# Fitting a helical minibinder to an acetyltransferase

How can a small protein cover a surface where greasy and charged side chains lie side by side? Burying the greasy ones is favorable, but burying a charge without a partner is costly. Our site, on the ribosomal protein S18-alanine N-acetyltransferase of Candidatus Accumulibacter, mixes both kinds on its strands, with aromatic rings in the adjoining loops. The binder has 66 residues.

Target sequence: MSAVLAPRVEMLRMGSGDIDEMLAIENRVHPFPWTRGNFLDSIASGYSAWGCRVTGELIGYCVLMIAVDEAHLLNLTVAEKRQGMGFGARVLSHAMRVARQAGALILWLEVRPSNGKALALYRNFGFRQVGVRRGYYQATDGAEDALVMKHDLAEVSA

Starting binder: MIFSPAYNEIMRMLAEAETPPEGQNAYEVAKDYLDEGYLSDEEFKIILEEARRVLAEMAFRARKRQ

Backbone model:
């Protein structure tokens, strides 16, 4: 059986038992990481948390809030050593499918202008900038604006 | 525009909501009221926009830390 020789990539729902693994990645990737409490509150609030595992190893995750007829991508993270390998697109694609299946018409997110990799990812997926939240993010020199982006989920191919 | 007691109740629930489940609950009650005839279509449209705003702001606060 050669299935054991191919890496197994799975998107799995995350629960409170997965928080330590997510924190380990979060703390290495983000300059202002989510706390344990933020992850706990997200799961307790019923948000959709999904992890990407490669042969059991957590390599990326997202947290998605579906509310009314819209969705909000609250966190999308890929382990530092796994970036640039297409896993961000895999996680984002799954988040969009989950949101669409839940009936969301729009997926919203914020991103730092300085995060060129994330911007490229979102633009390649058809997200469009529609606004700015001034001083939204912490930065070493005070604050950084957030670009507000959206994607119309009713459009299957952009 | 004269707003119904049902409308005022929902808007109060949205104003008092501190968590996403509380905001979502206000929206779900509004849907029930619309189906039962206690809200007009115009009242529901305003409620829908307010619910989106309230929940979106909660989402923005949750993301601010990254």
């Amino acid at each position: 059986m050669s299935a054991v020789l191919a890496p197994r990539v799975e998107m799995l729902r995350m629960g409170s038992g997965d928080i330590d693994e997510m924190l380990a990645i979060e703390n290495r990737v983000h300059p202002f990481p989510w706390t344990r409490g933020n992850f706990l509150d997200s799961i307790a609030s019923g948000y959709s948390a999904w992890g990407c595992r490669v042969t059991g190893e957590l390599i990326g995750y997202c947290v998605l809030m579906i509310a009314v007829d819209e969705a909000h991508l609250l966190n999308l993270t890929v382990a530092e050593k796994r970036q640039g390998m297409g896993f961000g697109a895999r996680v984002l694609s799954h988040a969009m499918r989950v949101a669409r299946q839940a009936g969301a018409l729009i997926l919203w997110l914020e991103v730092r202008p300085s995060n060129g990799k994330a911007l490229a990812l979102y633009r390649n997926f058809g997200f469009r900038q529609v606004g700015v939240r001034r001083g939204y993010y912490q930065a070493t020199d005070g604050a950084e604006d957030a670009l507000v982006m959206k994607h119309d989920l009713a459009e299957v191919s952009a | 525009m004269i707003f119904s007691p049902a409308y005022n109740e929902i808007m109060r629930m949205l104003a008092e909501a501190e968590t996403p489940p509380e905001g979502q609950n206000a929206y779900e009650v509004a849907k029930d009221y619309l189906d039962e005839g206690y809200l007009s279509d115009e009242e529901f449209k305003i409620i829908l926009e307010e619910a989106r705003r309230v929940l979106a702001e909660m989402a923005f606060r949750a993301r601010k830390r990254q």

All structures and outcomes here are computed, and none has been tested by experiment. Each mutant is built from, and compared with, the best design so far, called the reference. Changes always refer to binder residues.

## The flanks at target Val68 and Arg133

Tyr27Arg + Glu57Gln underperforms in silico by a wide margin. In the reference, Tyr27 on helix 2 rests against target Val68, and Glu57 on helix 3 forms a salt bridge with target Arg133. The mutant puts a charge beside a hydrophobic residue and neutralizes one half of an ion pair. It cannot be placed reliably on the target, and either change could be responsible.

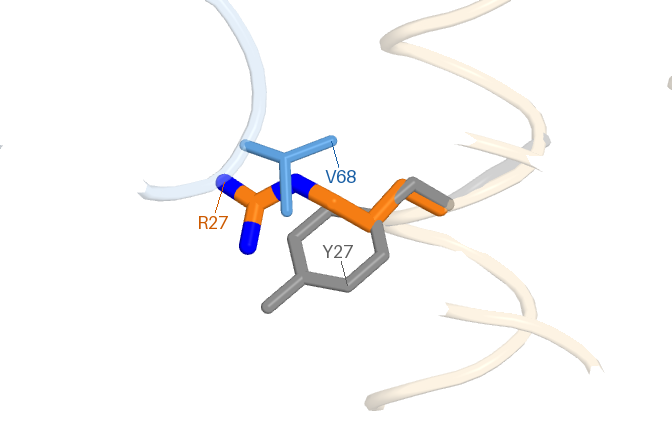
Tyr27Arg near target Val68, with the mutant laid onto the earlier pose; in close-ups the old side chain is gray, the new one orange and target residues blue. Only one of the repeated predictions is pictured each time, with dashes for its possible hydrogen bonds; some don't hold up in repeat predictions, and the text doesn't count them.

For Phe60Ser, the predicted effect is positive. Phe60, on helix 3, lies against target Glu110, Arg133 and Tyr136. Serine keeps the backbone hydrogen bond to Tyr136 and adds another to the same residue, while binder Arg63 gains contact with target Leu109 and a hydrogen bond to the backbone of Trp108. A small hydroxyl probably suits this polar spot better than a bulky ring. This mutant becomes the reference.

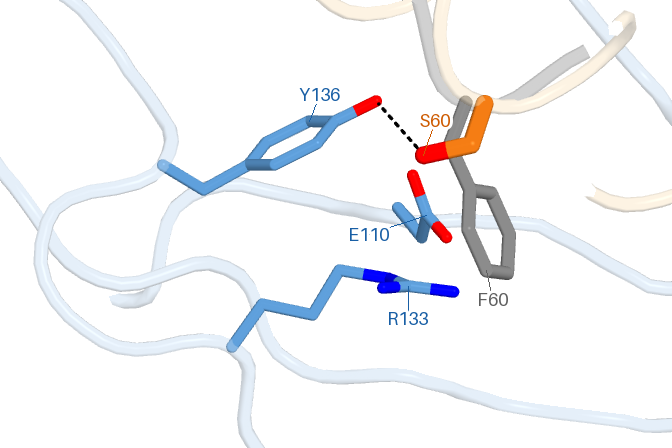
Phe60Ser beside target Glu110, Arg133 and Tyr136.

Leu55Ala + Ser60Glu underperforms in silico. Leu55, on helix 3, covers target Met65, Ala67 and Val68, which alanine is probably too short to do. Glutamate replaces the serine bonded to target Tyr136 and brings a negative charge near target Glu110. Both are plausible costs, but the model gives no dependable pose to tell them apart.

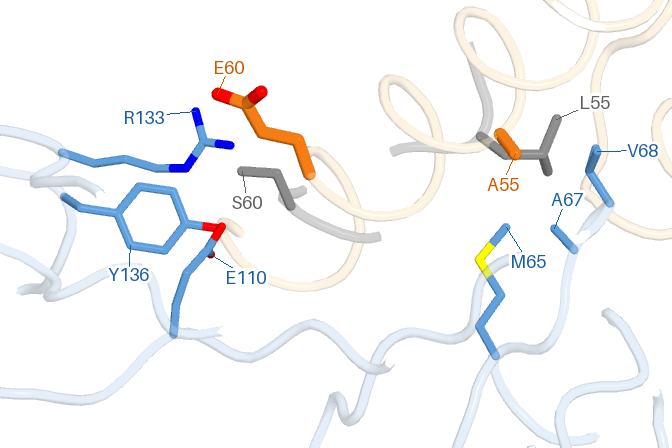
Leu55Ala + Ser60Glu, with target Met65, Ala67, Val68, Glu110, Arg133 and Tyr136.

## The turn from target Ala67 to Glu70

The predicted effect of Arg52Tyr is strongly negative. Arg52, on helix 3, pairs with target Asp69 and leans on Glu70. Tyrosine offers these acids no countercharge, and the binder no longer settles convincingly. Because this change comes alone, it is good evidence that the position matters, most likely through charge.

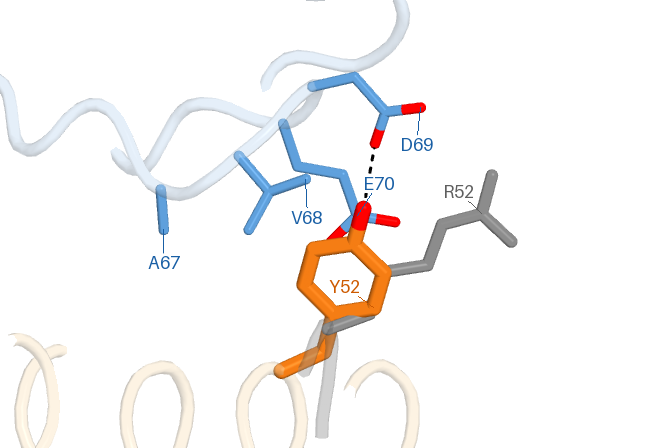
Arg52Tyr next to target Ala67, Val68, Asp69 and Glu70.

Gln24Phe + Arg65Leu also underperforms heavily in silico. Gln24, on helix 2, hydrogen-bonds to the backbone of target Val68, which a phenyl ring cannot do. Arg65, in the binder's tail, touches target Asn38, a polar neighbor for leucine. The mutant's placement is uncertain, so the missing hydrogen bond is only a candidate explanation.

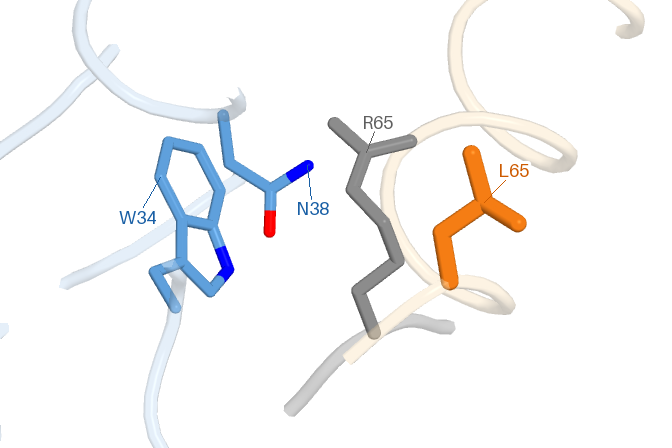
Arg65Leu near target Trp34 and Asn38.

## The hydrophobic face and the binder's tail

With Tyr27Phe + Ala59Tyr, the predicted effect is negative. Phe27 retains the contact with target Val68. Ala59, on helix 3, sits against target Met65 and His72, whereas tyrosine reaches Tyr47, Met65 and Ala67. The binder shifts: its tail gains contacts with target Trp34 and Tyr136, but Ser60 loses its hydrogen bonds to Tyr136 and Arg52 leaves Glu70. The ring at 59 may be too large for the original fit, although it is not tested alone.

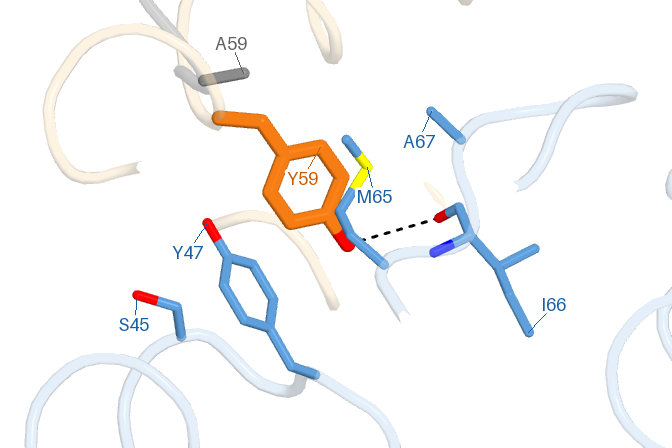
Ala59Tyr near target Tyr47, Met65 and Ala67, with the old binder laid onto the new pose.

Pro21His + Arg65Gly outperforms the reference in silico. Position 21, on helix 2, has no consistent target contact with either side chain. Glycine at 65 gives up the arginine's contact with target Asn38 and merely grazes Phe32, Pro33, Trp34 and Asn38. These contacts do not explain the gain. Both changes are carried forward.

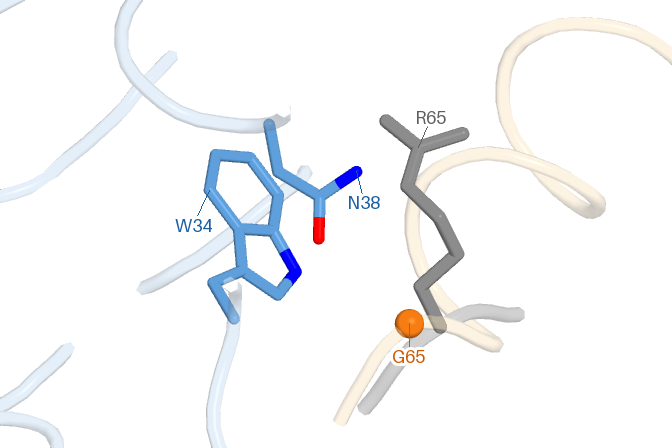
Arg65Gly beside target Trp34 and Asn38.

Ala62Val + Lys64Arg has an essentially neutral predicted effect. On helix 3, valine trades the alanine's backbone hydrogen bond to target Trp34 for nonpolar contact with Trp34, Tyr47 and Leu74. In the tail, Arg64 stays against target Tyr136 and adds a backbone hydrogen bond to it. Binder Arg63 also reaches Tyr136, while Ser60 loses a hydrogen bond to target Glu110. Gains and losses may cancel, and the reference stays.

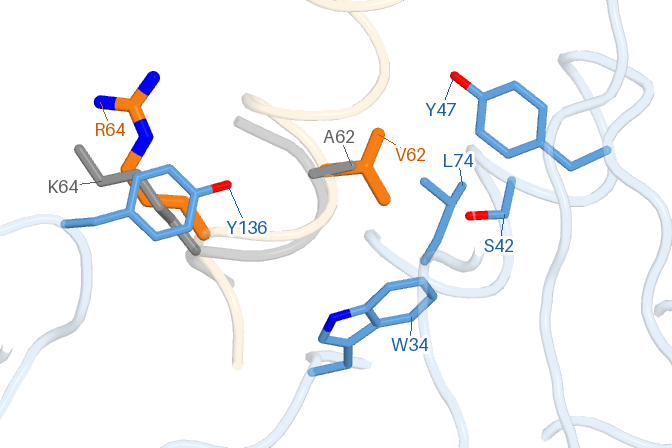
Ala62Val + Lys64Arg among target Trp34, Tyr47, Leu74 and Tyr136.

Gly23Leu + Lys64Arg outperforms the reference in silico by a wide margin. Gly23, on helix 2, has no lasting contact, but leucine reaches target Val68. Arg64 lies against target Tyr136, as lysine does. Binder Ala51 now meets Val68 too, and Leu55 gains target Glu70 and His72. Ala59 loses target Met65, Ser60 its bond to Glu110, and Glu57 its salt bridge with Arg133, so that ion pair appears dispensable here.

Since Lys64Arg brings no net gain alongside Ala62Val, better burial of Val68 by Leu23 is the likelier cause, though neither change is isolated. Both enter the reference.

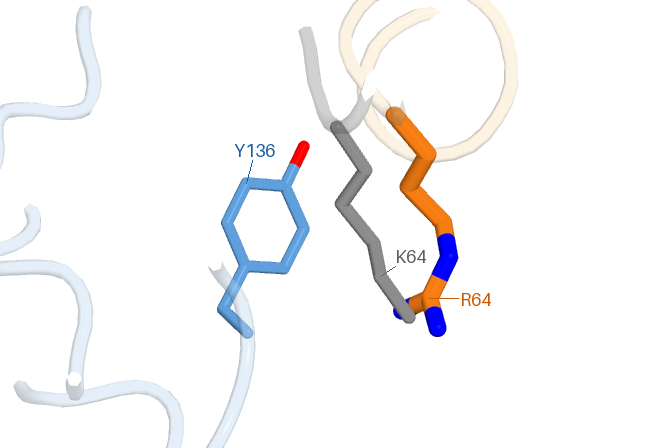
Lys64Arg against target Tyr136.

## Around target Tyr136 and Leu74

For Ser60Val + Ala62Gly, the predicted effect is large and negative. Val60 keeps the backbone hydrogen bond to target Tyr136 and presses against Arg133 and Tyr136, much as phenylalanine did. Gly62 loses the alanine's contact with target Leu74 and only brushes Trp34. Nonpolar bulk at 60 and lost packing at 62 could both contribute, and both new residues also tend to weaken a helix.

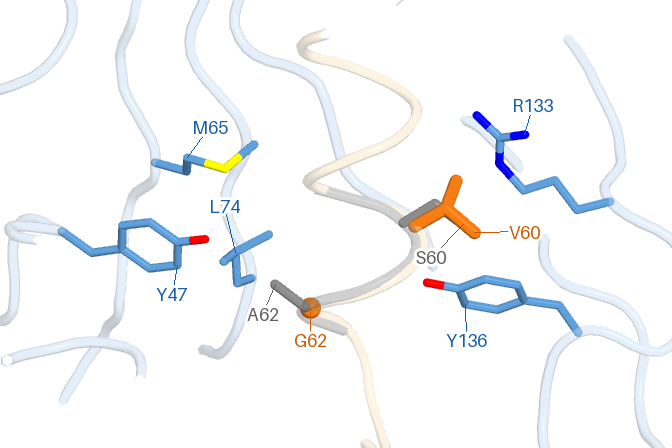
Ser60Val + Ala62Gly, with target Tyr47, Met65, Leu74, Arg133 and Tyr136.

Arg64Asn + Gln66Asp performs about level with the reference in silico and is not kept. Asn64 preserves the contact with target Tyr136 and adds a hydrogen bond to it. At the binder's tip, Gln66 has no stable partner, and aspartate only skims target Asn38. Position 64 seems not to need a positive charge.

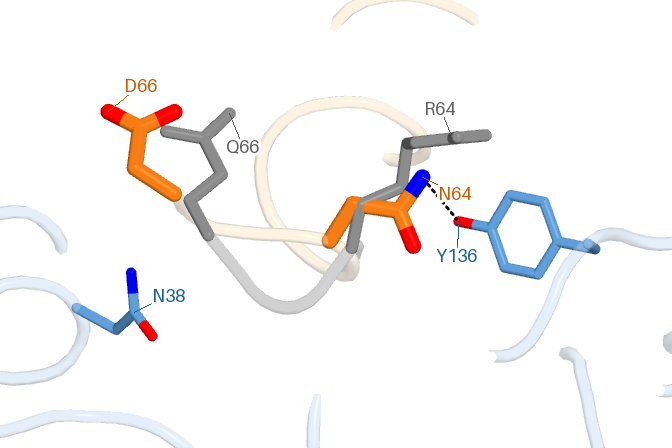
Arg64Asn + Gln66Asp near target Asn38 and Tyr136.

Leu48Ala + Arg63Tyr underperforms in silico. Both positions are on helix 3. Leu48 makes only glancing contact with target Val68 and Asp69, which alanine loses. Arg63 forms a salt bridge with target Glu110, hydrogen-bonds to the backbone of Leu73, and lies along Leu74, Leu109 and Tyr136. Tyrosine keeps only Leu74. The rigid ring may fit poorly where a flexible chain can thread through.

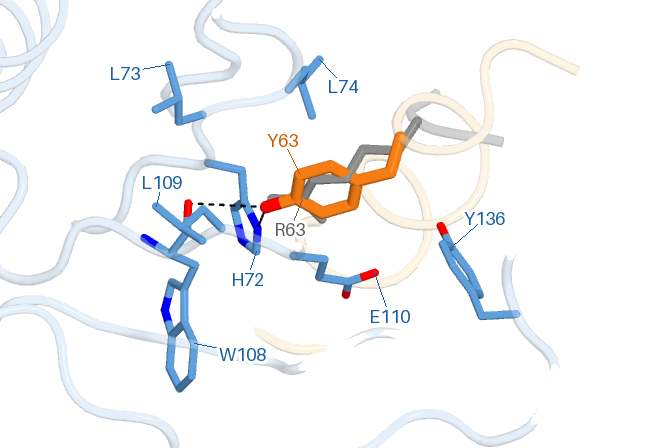
Arg63Tyr among target Leu73, Leu74, Leu109, Glu110 and Tyr136.

## The patch at target Tyr47

Pro20Leu + Ala62Val leaves the prediction about where it was. Leucine, on helix 2, keeps the proline's contacts with target Tyr47 and Met65 and adds Ala67. Val62 extends from target Leu74 to Trp34 and Tyr47. The patch seems to tolerate larger aliphatic groups without rewarding them, and the reference is unchanged.

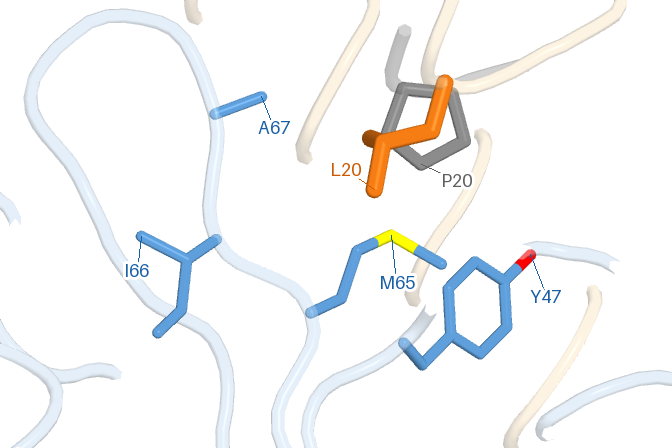
Pro20Leu beside target Tyr47, Met65 and Ala67.

## Helix 3 along the strands

The predicted effect of Ala51Thr + Arg63His is negative. Thr51 touches target Val68 as alanine does, but binder Leu23 loses its contact there. His63 gives up the salt bridge with target Glu110. It instead hydrogen-bonds to Trp34, Tyr137 and the backbone of Leu74, and lies against Leu74, Tyr136 and Tyr137. Crowding at Val68 or an awkward ring at 63 could account for the result.

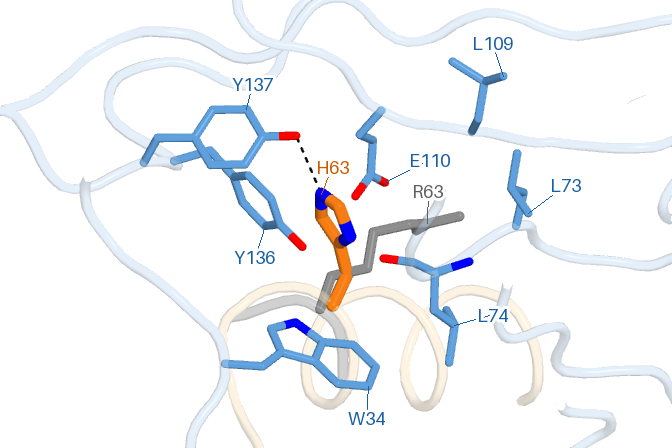
Arg63His among target Trp34, Leu74, Glu110, Tyr136 and Tyr137.

Leu48Ala + Arg63Ala roughly matches the reference in silico, without replacing it. Ala48 again has no regular target contact. Ala63 retains target Leu74 and makes a backbone hydrogen bond to Trp34, while binder Arg64 gains a bond to the backbone of target Tyr136. The salt bridge with Glu110 disappears at no evident net cost. This mutant differs from Leu48Ala + Arg63Tyr only at 63, so the earlier penalty points to the tyrosine itself more than to the missing arginine.

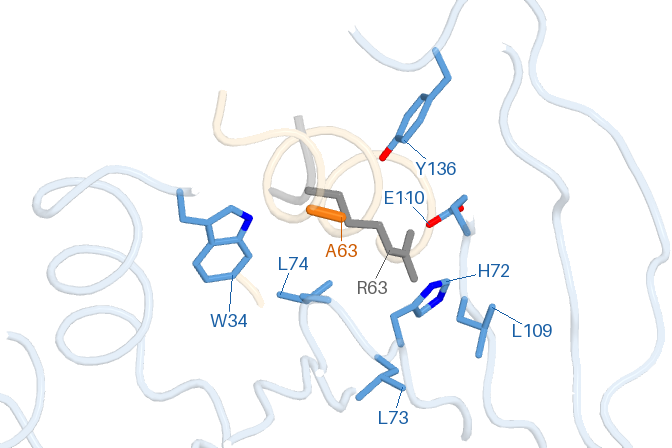
Arg63Ala near target Trp34, Leu74, Glu110 and Tyr136.

Ala56Val underperforms in silico. Ala56 lies just within reach of target His72 and Arg133, and valine makes firmer contact with His72. That added contact does not itself explain the loss. A β-branched side chain may crowd the interface or suit the helix less well.

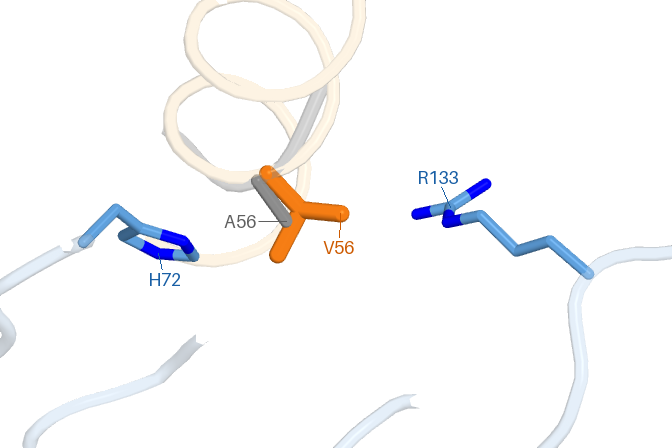
Ala56Val beside target His72 and Arg133.

## What the site asks of a binder

The best design carries Pro21His + Gly23Leu + Phe60Ser + Lys64Arg + Arg65Gly. It far outperforms the starting binder in silico, and its interface is predicted with confidence.

Final binder: MIFSPAYNEIMRMLAEAETPHELQNAYEVAKDYLDEGYLSDEEFKIILEEARRVLAEMASRARRGQ

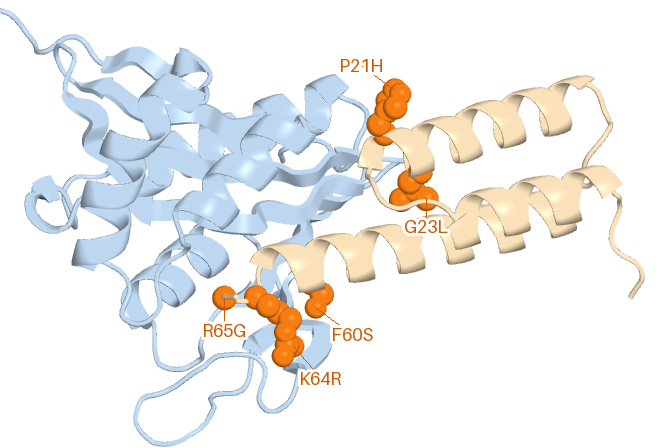
The whole final complex, with the target pale blue, the binder pale orange and side chains that differ from the start as orange spheres.

The predictions favor hydrophobic cover for target Val68, supplied by binder Leu23, Tyr27 and Ala51, with Gln24 hydrogen-bonding to its backbone. Binder Pro20, Leu55 and Met58 cover target Met65, and Leu55 extends to Ala67, Glu70 and His72. The best-supported charge is binder Arg52, paired with target Asp69 and Glu70.

Along helix 3, the predictions favor small residues: alanine at 56 and 59 by target His72, serine at 60 by Tyr136, and alanine or valine at 62 against Leu74. Position 63 accepts arginine or alanine, and position 64 can meet target Tyr136 with lysine, arginine or asparagine.

The clearest things to avoid are tyrosine at 52 or 63, phenylalanine at 60 and valine at 56. Paired changes also argue, less firmly, against a charge at 27, rings at 24 or 59, histidine at 63, threonine at 51, valine or glutamate at 60, and trimming Leu55 or Ala62. On this surface, the predictions favor side chains that match the local space and charge over those that simply touch more of the target.